# Redesigning a minibinder for a Dactylosporangium AAA domain-containing protein

The target is an AAA domain-containing protein from Dactylosporangium.

Target sequence: MRVLPPLLVIGGPAGSGKTSIASEVGKLAHAPVVDLGDSGDDDPHAVDLPALQLRLDAHEEARMVVVEGVYALALPPIRWAAKWTVYVDTPLDLSLARRALDHRDPAVILRAYLAGGRETHLRTVATGRQLADLVVDGSHDLADVAGRIHRFLLTRA

Starting minibinder: MKTLEEARSRLRKLLLRNHEVTEDLDEEIAELFAEIMEEEDEEEFEKKVEEFERKFEDFKKRLRR

The predicted pose of the binder on its target:
Amino acid sequence: MRVLPPLLVIGGPAGSGKTSIASEVGKLAHAPVVDLGDSGDDDPHAVDLPALQLRLDAHEEARMVVVEGVYALALPPIRWAAKWTVYVDTPLDLSLARRALDHRDPAVILRAYLAGGRETHLRTVATGRQLADLVVDGSHDLADVAGRIHRFLLTRA
Amino acid sequence: MKTLEEARSRLRKLLLRNHEVTEDLDEEIAELFAEIMEEEDEEEFEKKVEEFERKFEDFKKRLRR
Repeated sequence: MRVLPPLLVIGGPAGSGKTSIASEVGKLAHAPVVDLGDSGDDDPHAVDLPALQLRLDAHEEARMVVVEGVYALALPPIRWAAKWTVYVDTPLDLSLARRALDHRDPAVILRAYLAGGRETHLRTVATGRQLADLVVDGSHDLADVAGRIHRFLLTRA
Repeated sequence: MKTLEEARSRLRKLLLRNHEVTEDLDEEIAELFAEIMEEEDEEEFEKKVEEFERKFEDFKKRLRR
């Protein structure tokens, strides 16, 4: 029988640590990780939901799948498909600093942020905090954060 | 249905497949979905799933163009 594998959906701002956290949780849970690839998008509806569904179909026999993305919790079709939801609530100034330092041209990141990225975050991404089953702080130690998420999965199986 | 969790996964997939409809999901339907995800009594579960599927299909018809 073809069913959607249980999804752990992880959302949060670009630079929050969500990708590293998702990778570490995937290792702990022996679960594949599907990345929405949306950290450069300024519109949640740019996420290609048909493509996501095809990628999830490739993992239909997995015991669970980790899906991570900036807008993952801001999109009802993804949020409603999730068995568990996590928001990485890293202070936005730290997330912005991390994102800028990781980019080959930090000024591009900062200009985009000032030109509307901050407002888009507050209106879309940040709403995931109140919608998620579990909120974690991505400024904390990676192993501790991922361990907390993994323990949450075990108690909410 | 073979297990409650398999049925829940099927409903989650239904919502993802119908992503355009799910974007604007009626609060009544969303509430029923949440009840289904927590329902452990098999008879009540089946009743709620039948109600959900009927309401979701009607909702889809109202949104189609």

Every structure and change in binding described here is a computational prediction rather than an experimental observation.

## 1. What does R17L/H19M/L25F do to the binder?

Prediction: The mutant underperforms the starting design in silico.

Originally, R17 in the binder's first helix grazes target Q53, H19 in the second helix rests against target L49, P50 and P77, and loop residue L25 lies against target W80. The mutant cannot be placed reliably on the target, so its contacts offer no explanation. The starting sequence remains the working design.

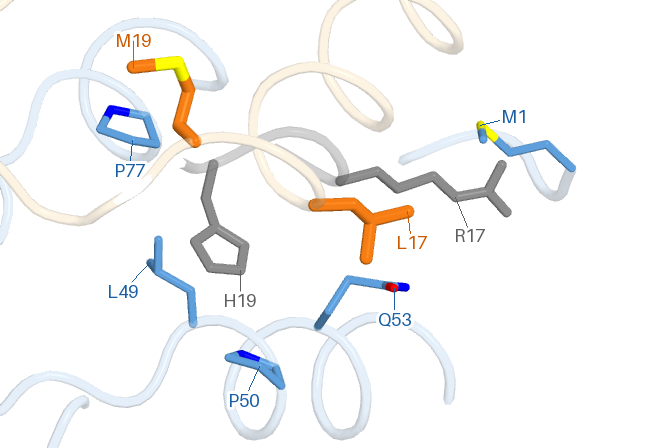
Binder replacements H19M and R17L with target M1, L49, P50, Q53 and P77, showing old side chains in gray, new ones in orange and target residues in blue. These views use one predicted model apiece and draw its polar contacts as dashes; the discussion ignores those that don't recur across predictions.

## 2. How does L15M fare in the first helix?

Prediction: Modelled binding is stronger, and L15M enters the working design.

Both leucine and methionine sit against target W80. Methionine is unbranched and more flexible, and its sulfur interacts well with aromatic rings, so it may fit the tryptophan better. Nearby, binder T22 trades its packing against target P77 and W80 for a hydrogen bond from its own backbone to W80.

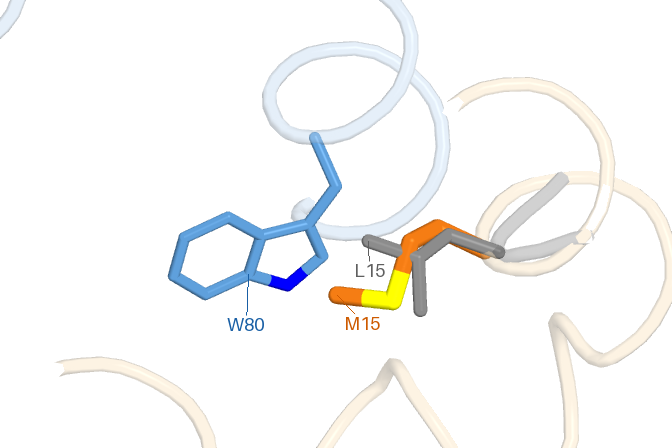
Binder replacement L15M beside target W80.

## 3. What happens with S9R/T22A/E23D?

Prediction: Computed binding is much weaker than for the working design.

Before the change, binder S9 in the first helix hydrogen-bonds to the backbone of target L4. In the second helix, T22 bonds to target W80, while E23 bonds to target H45 and touches P76. No dependable arrangement emerges for the mutant. Arginine may be too large for the serine's place, though this mutant alone cannot separate the replacements.

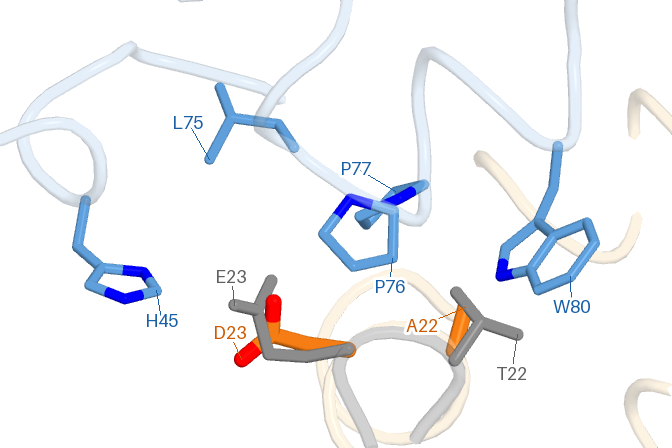
Binder replacements E23D and T22A with target H45, L75, P76, P77 and W80.

## 4. And T22A/E23D on their own?

Prediction: This pair underperforms the working design in silico.

Binder A22 keeps the backbone hydrogen bond to target W80 and touches P77. The shorter D23 also meets target P77, but gives up H45 and P76. Elsewhere, binder L16 loses target P77 and A81, and binder H19 loses target P50, so looser packing may explain the decline. The previous mutant falls further and differs only by S9R, which points to an added cost of that arginine.

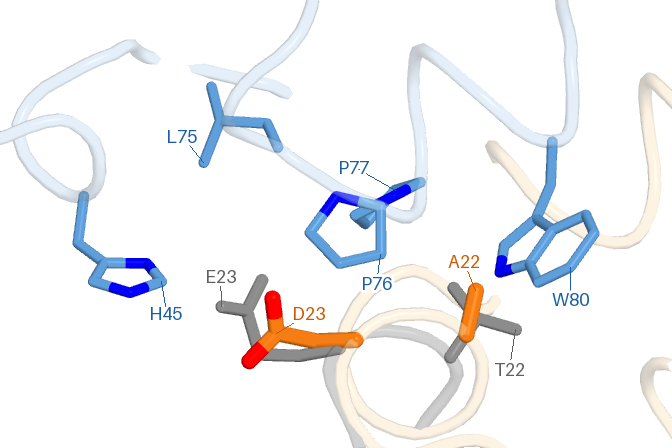
Binder replacements E23D and T22A near target H45, L75, P76, P77 and W80.

## 5. Where does S9A/E23S/A30P lead?

Prediction: To far weaker predicted binding.

Alanine removes the hydroxyl of binder S9, a hydrogen-bond partner of target L4, and serine lacks the reach of E23 toward target H45. A30, which touches target W80 from the third helix, becomes a proline that could distort that helix. Any of these might matter, but the mutant's position on the target is too uncertain to tell.

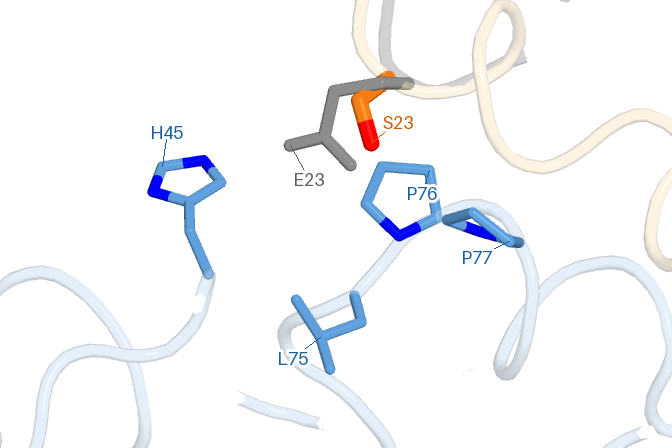
Binder replacement E23S with target H45, L75, P76 and P77.

## 6. What is the effect of E5D/T22S/L25R?

Prediction: The mutant underperforms by a wide margin in silico.

In the working design, E5 in the first helix forms a salt bridge with target K83, while T22 and L25 both engage target W80. The replacements shorten the acid, trim the threonine and put a charge in place of a hydrophobic loop contact. No reliable complex is predicted, leaving their separate effects unknown.

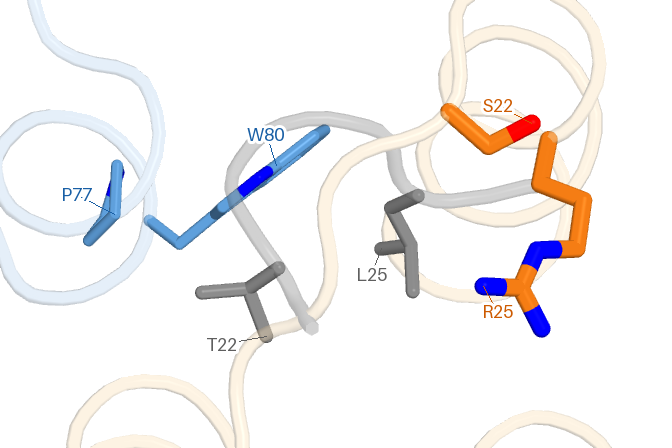
Binder replacements T22S and L25R, overlaid on the earlier design's pose, with target P77 and W80.

## 7. How does the first helix take E5I/S9F/K13L?

Prediction: Binding is expected to be much weaker.

All three original residues make polar contacts: E5 with target K83, S9 with the backbone of target L4, and K13 with target D57. Hydrophobic side chains cannot supply those salt bridges or that hydrogen bond. This may be why the mutant finds no convincing placement, although no single replacement can be blamed.

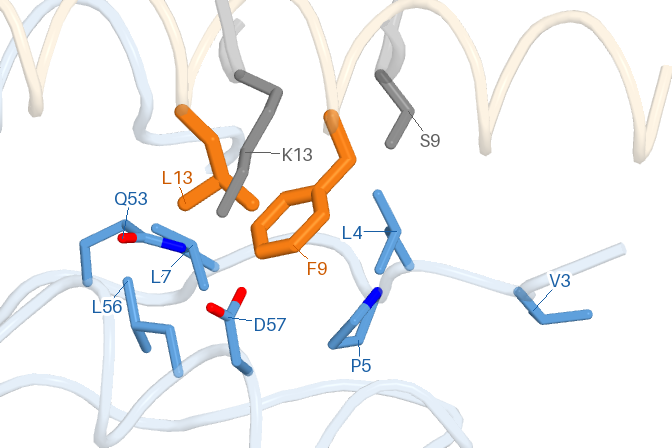
Binder replacements K13L and S9F with target residues including V3, L4, Q53 and D57.

## 8. What comes of R17P/E23D?

Prediction: Modelled binding weakens sharply.

Binder R17 only brushes target M1 and Q53, while E23 hydrogen-bonds to target H45. The mutant has no trustworthy bound structure to compare. Proline lacks the backbone hydrogen that helices use for bonding, so it may disturb the first helix, on top of any cost from shortening E23.

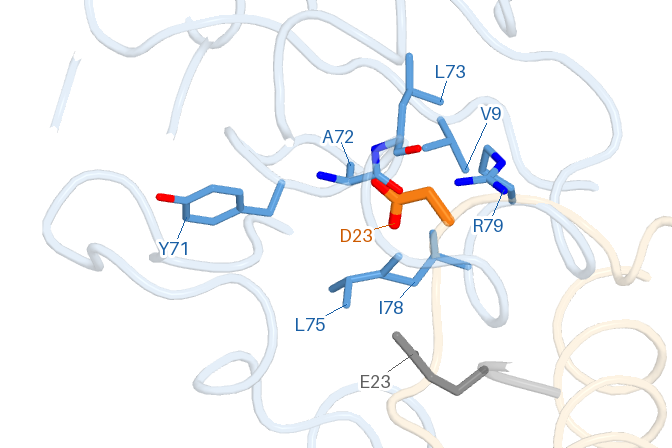
Binder replacement E23D, overlaid on the earlier design's pose, with target residues including Y71, L75, I78 and R79.

## 9. What does L25F do alone?

Prediction: It substantially underperforms the working design in silico.

Leucine in this binder loop lies against target W80, and with phenylalanine the binder no longer docks in a well-defined way. An aromatic ring can be a good partner for tryptophan, but only with suitable space and orientation. The smaller leucine seems to suit this spot better.

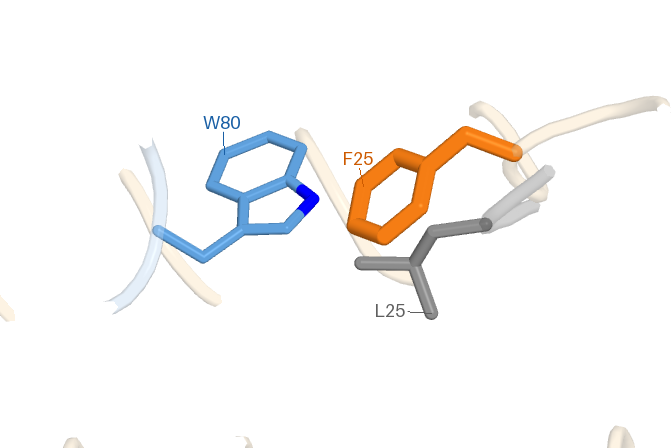
Binder replacement L25F, overlaid on the earlier design's pose, beside target W80.

## 10. How does K13V/A30V compare?

Prediction: Computed binding is far weaker.

Binder K13 touches target L4 and pairs with D57, and binder A30 sits against target W80. Valine branches close to the backbone and favors helices less than either residue, and at position 30 it might crowd the tryptophan. These remain guesses, since the new contacts cannot be established.

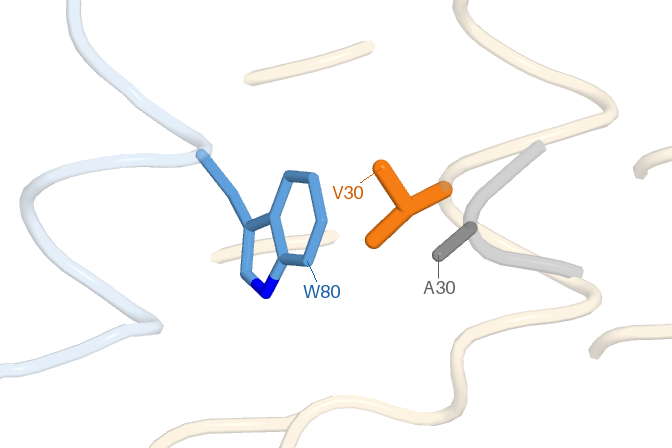
Binder replacement A30V, overlaid on the earlier design's pose, beside target W80.

## 11. What follows from L14M/H19P/F33Y?

Prediction: The mutant outperforms the working design in silico, and all three replacements are carried forward.

In the third helix, Y33 keeps phenylalanine's contact with target W80 and adds a hydrogen bond to its backbone, which the new hydroxyl makes possible. P19 holds on to target L49 and P77 but loses P50. It sits near the start of the second helix, where proline is more easily tolerated. Position 14, in the first helix, has no lasting target contact before or after.

Elsewhere, binder L16 gains target I78 and binder R17 forms a salt bridge with target D57, while T22 loses its bond to target W80 and E23 its packing against target H45. The tyrosine is an appealing explanation, but the gain belongs to the group.

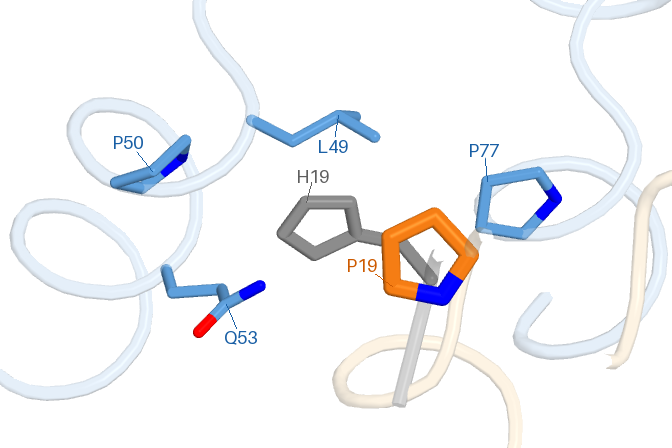
Binder replacement H19P with target L49, P50, Q53 and P77.

## 12. What does R12F change?

Prediction: Expected binding is much weaker than for the updated working design.

From the first helix, binder R12 lies along target A81 and K83. Arginine offers a long, flexible stalk with a charged tip that is comfortable in water. A rigid phenyl ring may be unable to lie the same way, and the mutant yields no credible bound arrangement.

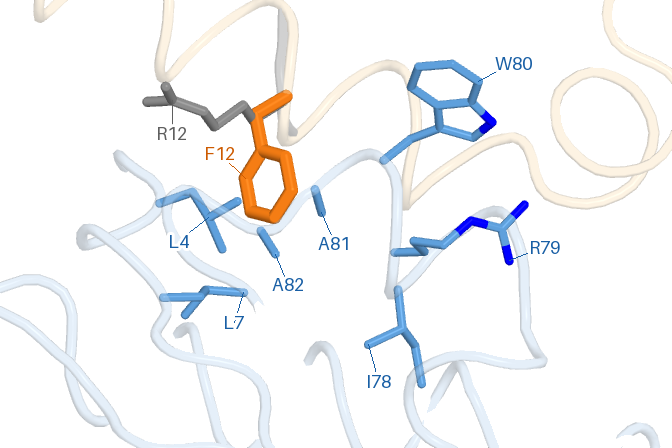
Binder replacement R12F, overlaid on the earlier design's pose, with target residues including L4, L7, W80 and A81.

## 13. How does the loop respond to L25Y?

Prediction: In silico, the mutant underperforms heavily.

Tyrosine still contacts target W80, as leucine does, but the salt bridge between binder R17 and target D57 disappears. The larger ring may alter how the binder sits. Together with L25F, this suggests that aromatic side chains fit position 25 poorly, even when they reach the tryptophan.

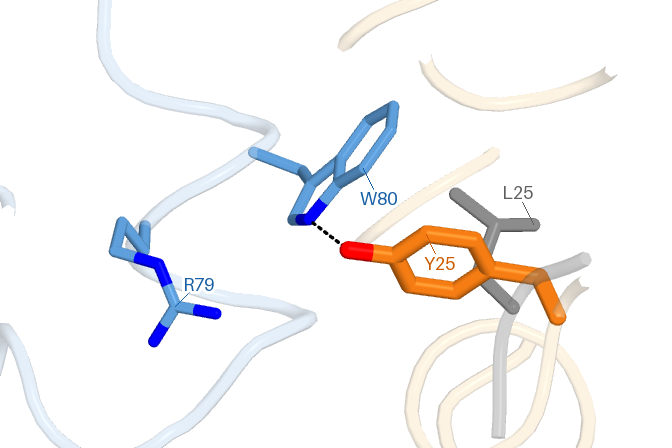
Binder replacement L25Y with target R79 and W80.

## 14. What about E5Q/R17E/L25R?

Prediction: Modelled binding is far weaker.

Neutral Q5 only skims target K83, where glutamate makes a salt bridge. E17 reverses the charge that pairs with target D57 and retains just a glancing contact with Q53. R25 loses leucine's hold on target W80 and finds no stable partner. Each replacement removes an interaction, so all three plausibly contribute.

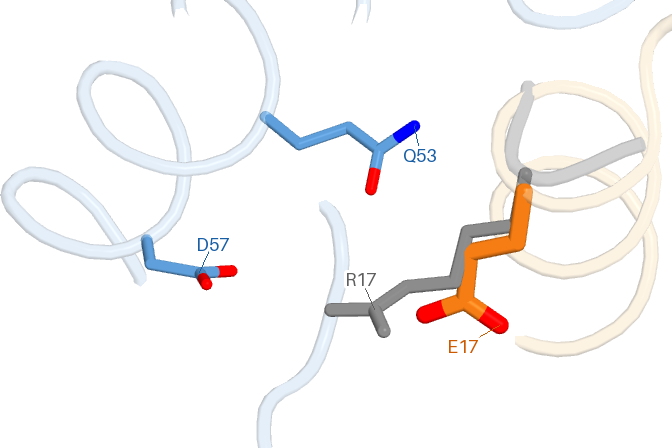
Binder replacement R17E with target Q53 and D57.

## 15. How does L16S/A30V turn out?

Prediction: It falls to much weaker computed binding.

Binder L16, in the first helix, nestles among target Q53, P77, I78 and A81, and its backbone hydrogen-bonds to Q53. A small, polar serine would probably leave this largely hydrophobic patch unfilled. However, A30V again adds bulk beside target W80, and with no reliable complex the two effects cannot be separated.

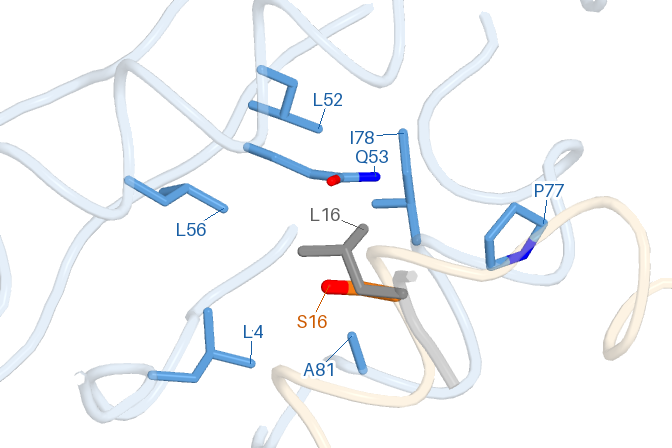
Binder replacement L16S, overlaid on the earlier design's pose, with target residues including Q53, P77, I78 and A81.

## 16. What results from K13G/E23D?

Prediction: Computed binding is stronger, and both replacements join the working design.

Binder K13 hydrogen-bonds to the backbone of target R2, leans on L4 and pairs with D57, whereas glycine merely brushes L4. Position 23 has only faint contacts, with target H45 and P76 before and also P77 afterward. Binder S9 loses its hydrogen bond to target L4.

The contacts do not explain this gain. E23D also appears in mutants that underperform, so its effect may depend on the surrounding sequence.

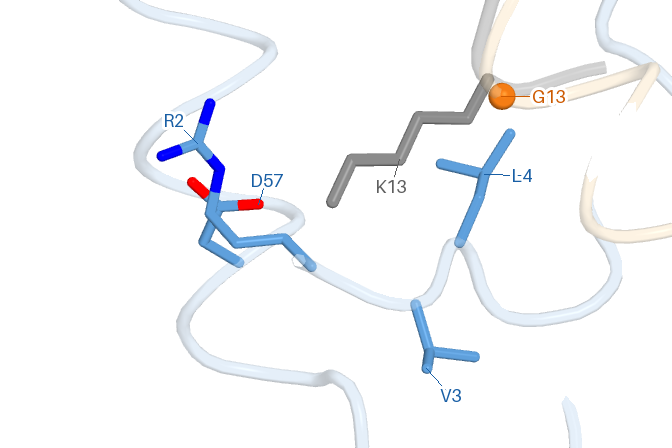
Binder replacement K13G with target R2, V3, L4 and D57.

## 17. What does E5D/R12M/D23L bring?

Prediction: The mutant greatly underperforms the working design in silico.

Binder D5 touches target V3 instead of pairing with K83. M12 keeps target A81 but leaves K83 for L4 and P77, and L23 settles against target H45 and L49. The whole binder shifts: M15 moves from target W80 to P77, and L16 loses target I78 and its bond to Q53 while gaining L49. Binder S9 regains its bond to target L4, but the new contacts apparently do not make up for the old.

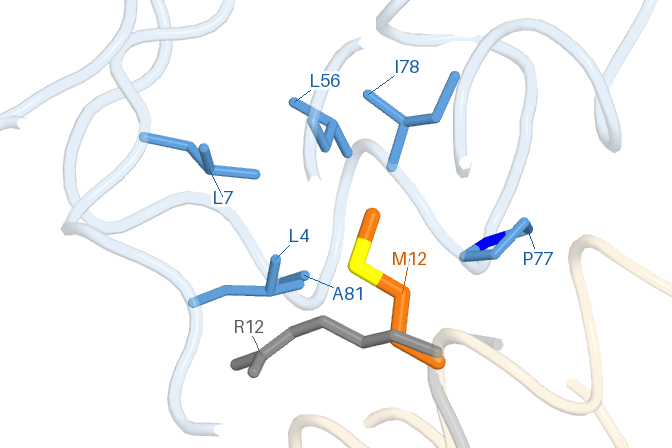
Binder replacement R12M, with the old binder overlaid on the new pose, near target L4, L7, L56, P77, I78 and A81.

## 18. What does R12M do by itself?

Prediction: Modelled binding is much weaker, so the working design stands.

Where arginine lies along target A81 and K83, methionine contacts target L4, L7 and A81. The binder shifts again, and S9 gains contacts with target V3 and L4. Meanwhile E5 loses its salt bridge to target K83, M15 leaves target W80 for P77, and L16 loses its bond to target Q53. R12M alone is thus enough to move the binder, perhaps because methionine favors a neighboring hydrophobic patch.

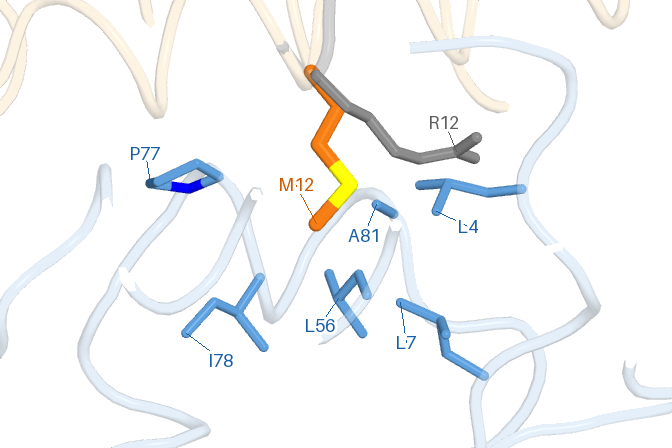
Binder replacement R12M among target L4, L7, L56, P77, I78 and A81, with the old binder superimposed on the new pose.

## What this target wants from a binder

The best design is mutant 16, which carries K13G/L14M/L15M/H19P/E23D/F33Y relative to the start. Its predicted binding is far stronger than the starting design's, and its interface is modelled with confidence.

Final sequence: MKTLEEARSRLRGMMLRNPEVTDDLDEEIAELYAEIMEEEDEEEFEKKVEEFERKFEDFKKRLRR

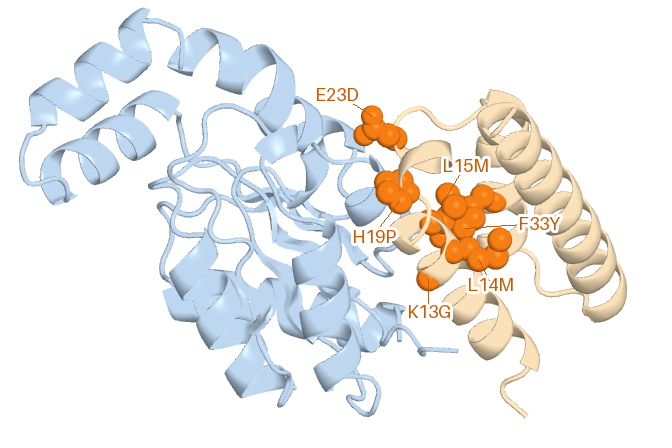
The whole final complex, with the target in pale blue, the binder in pale orange and side chains that differ from the start as orange spheres.

The predictions favor a binder that surrounds target W80 with well-fitted side chains: flexible methionine at 15, leucine at 25, small alanine at 30, and tyrosine at 33, which also bonds to the target's backbone. Alongside, hydrophobic L16 meets target Q53 and I78, and compact P19 covers target L49 and P77.

In the first helix, the favored design pairs an acid at 5 with target K83 and a base at 17 with target D57. R17 also bonds to the backbone of target R2, R10 touches target M1, and R12 appears to keep the binder aligned along target A81 and K83. Glycine at 13 and aspartate at 23 are favored as a pair, despite contributing little direct contact.

The predictions argue most clearly against phenylalanine or tyrosine at binder position 25, phenylalanine or methionine at 12, and, in the one background tested, arginine at 9. Valine or proline at 30, serine at 16, arginine at 25 and replacements of E5 or R17 also look unfavorable, though that evidence comes only from combined changes.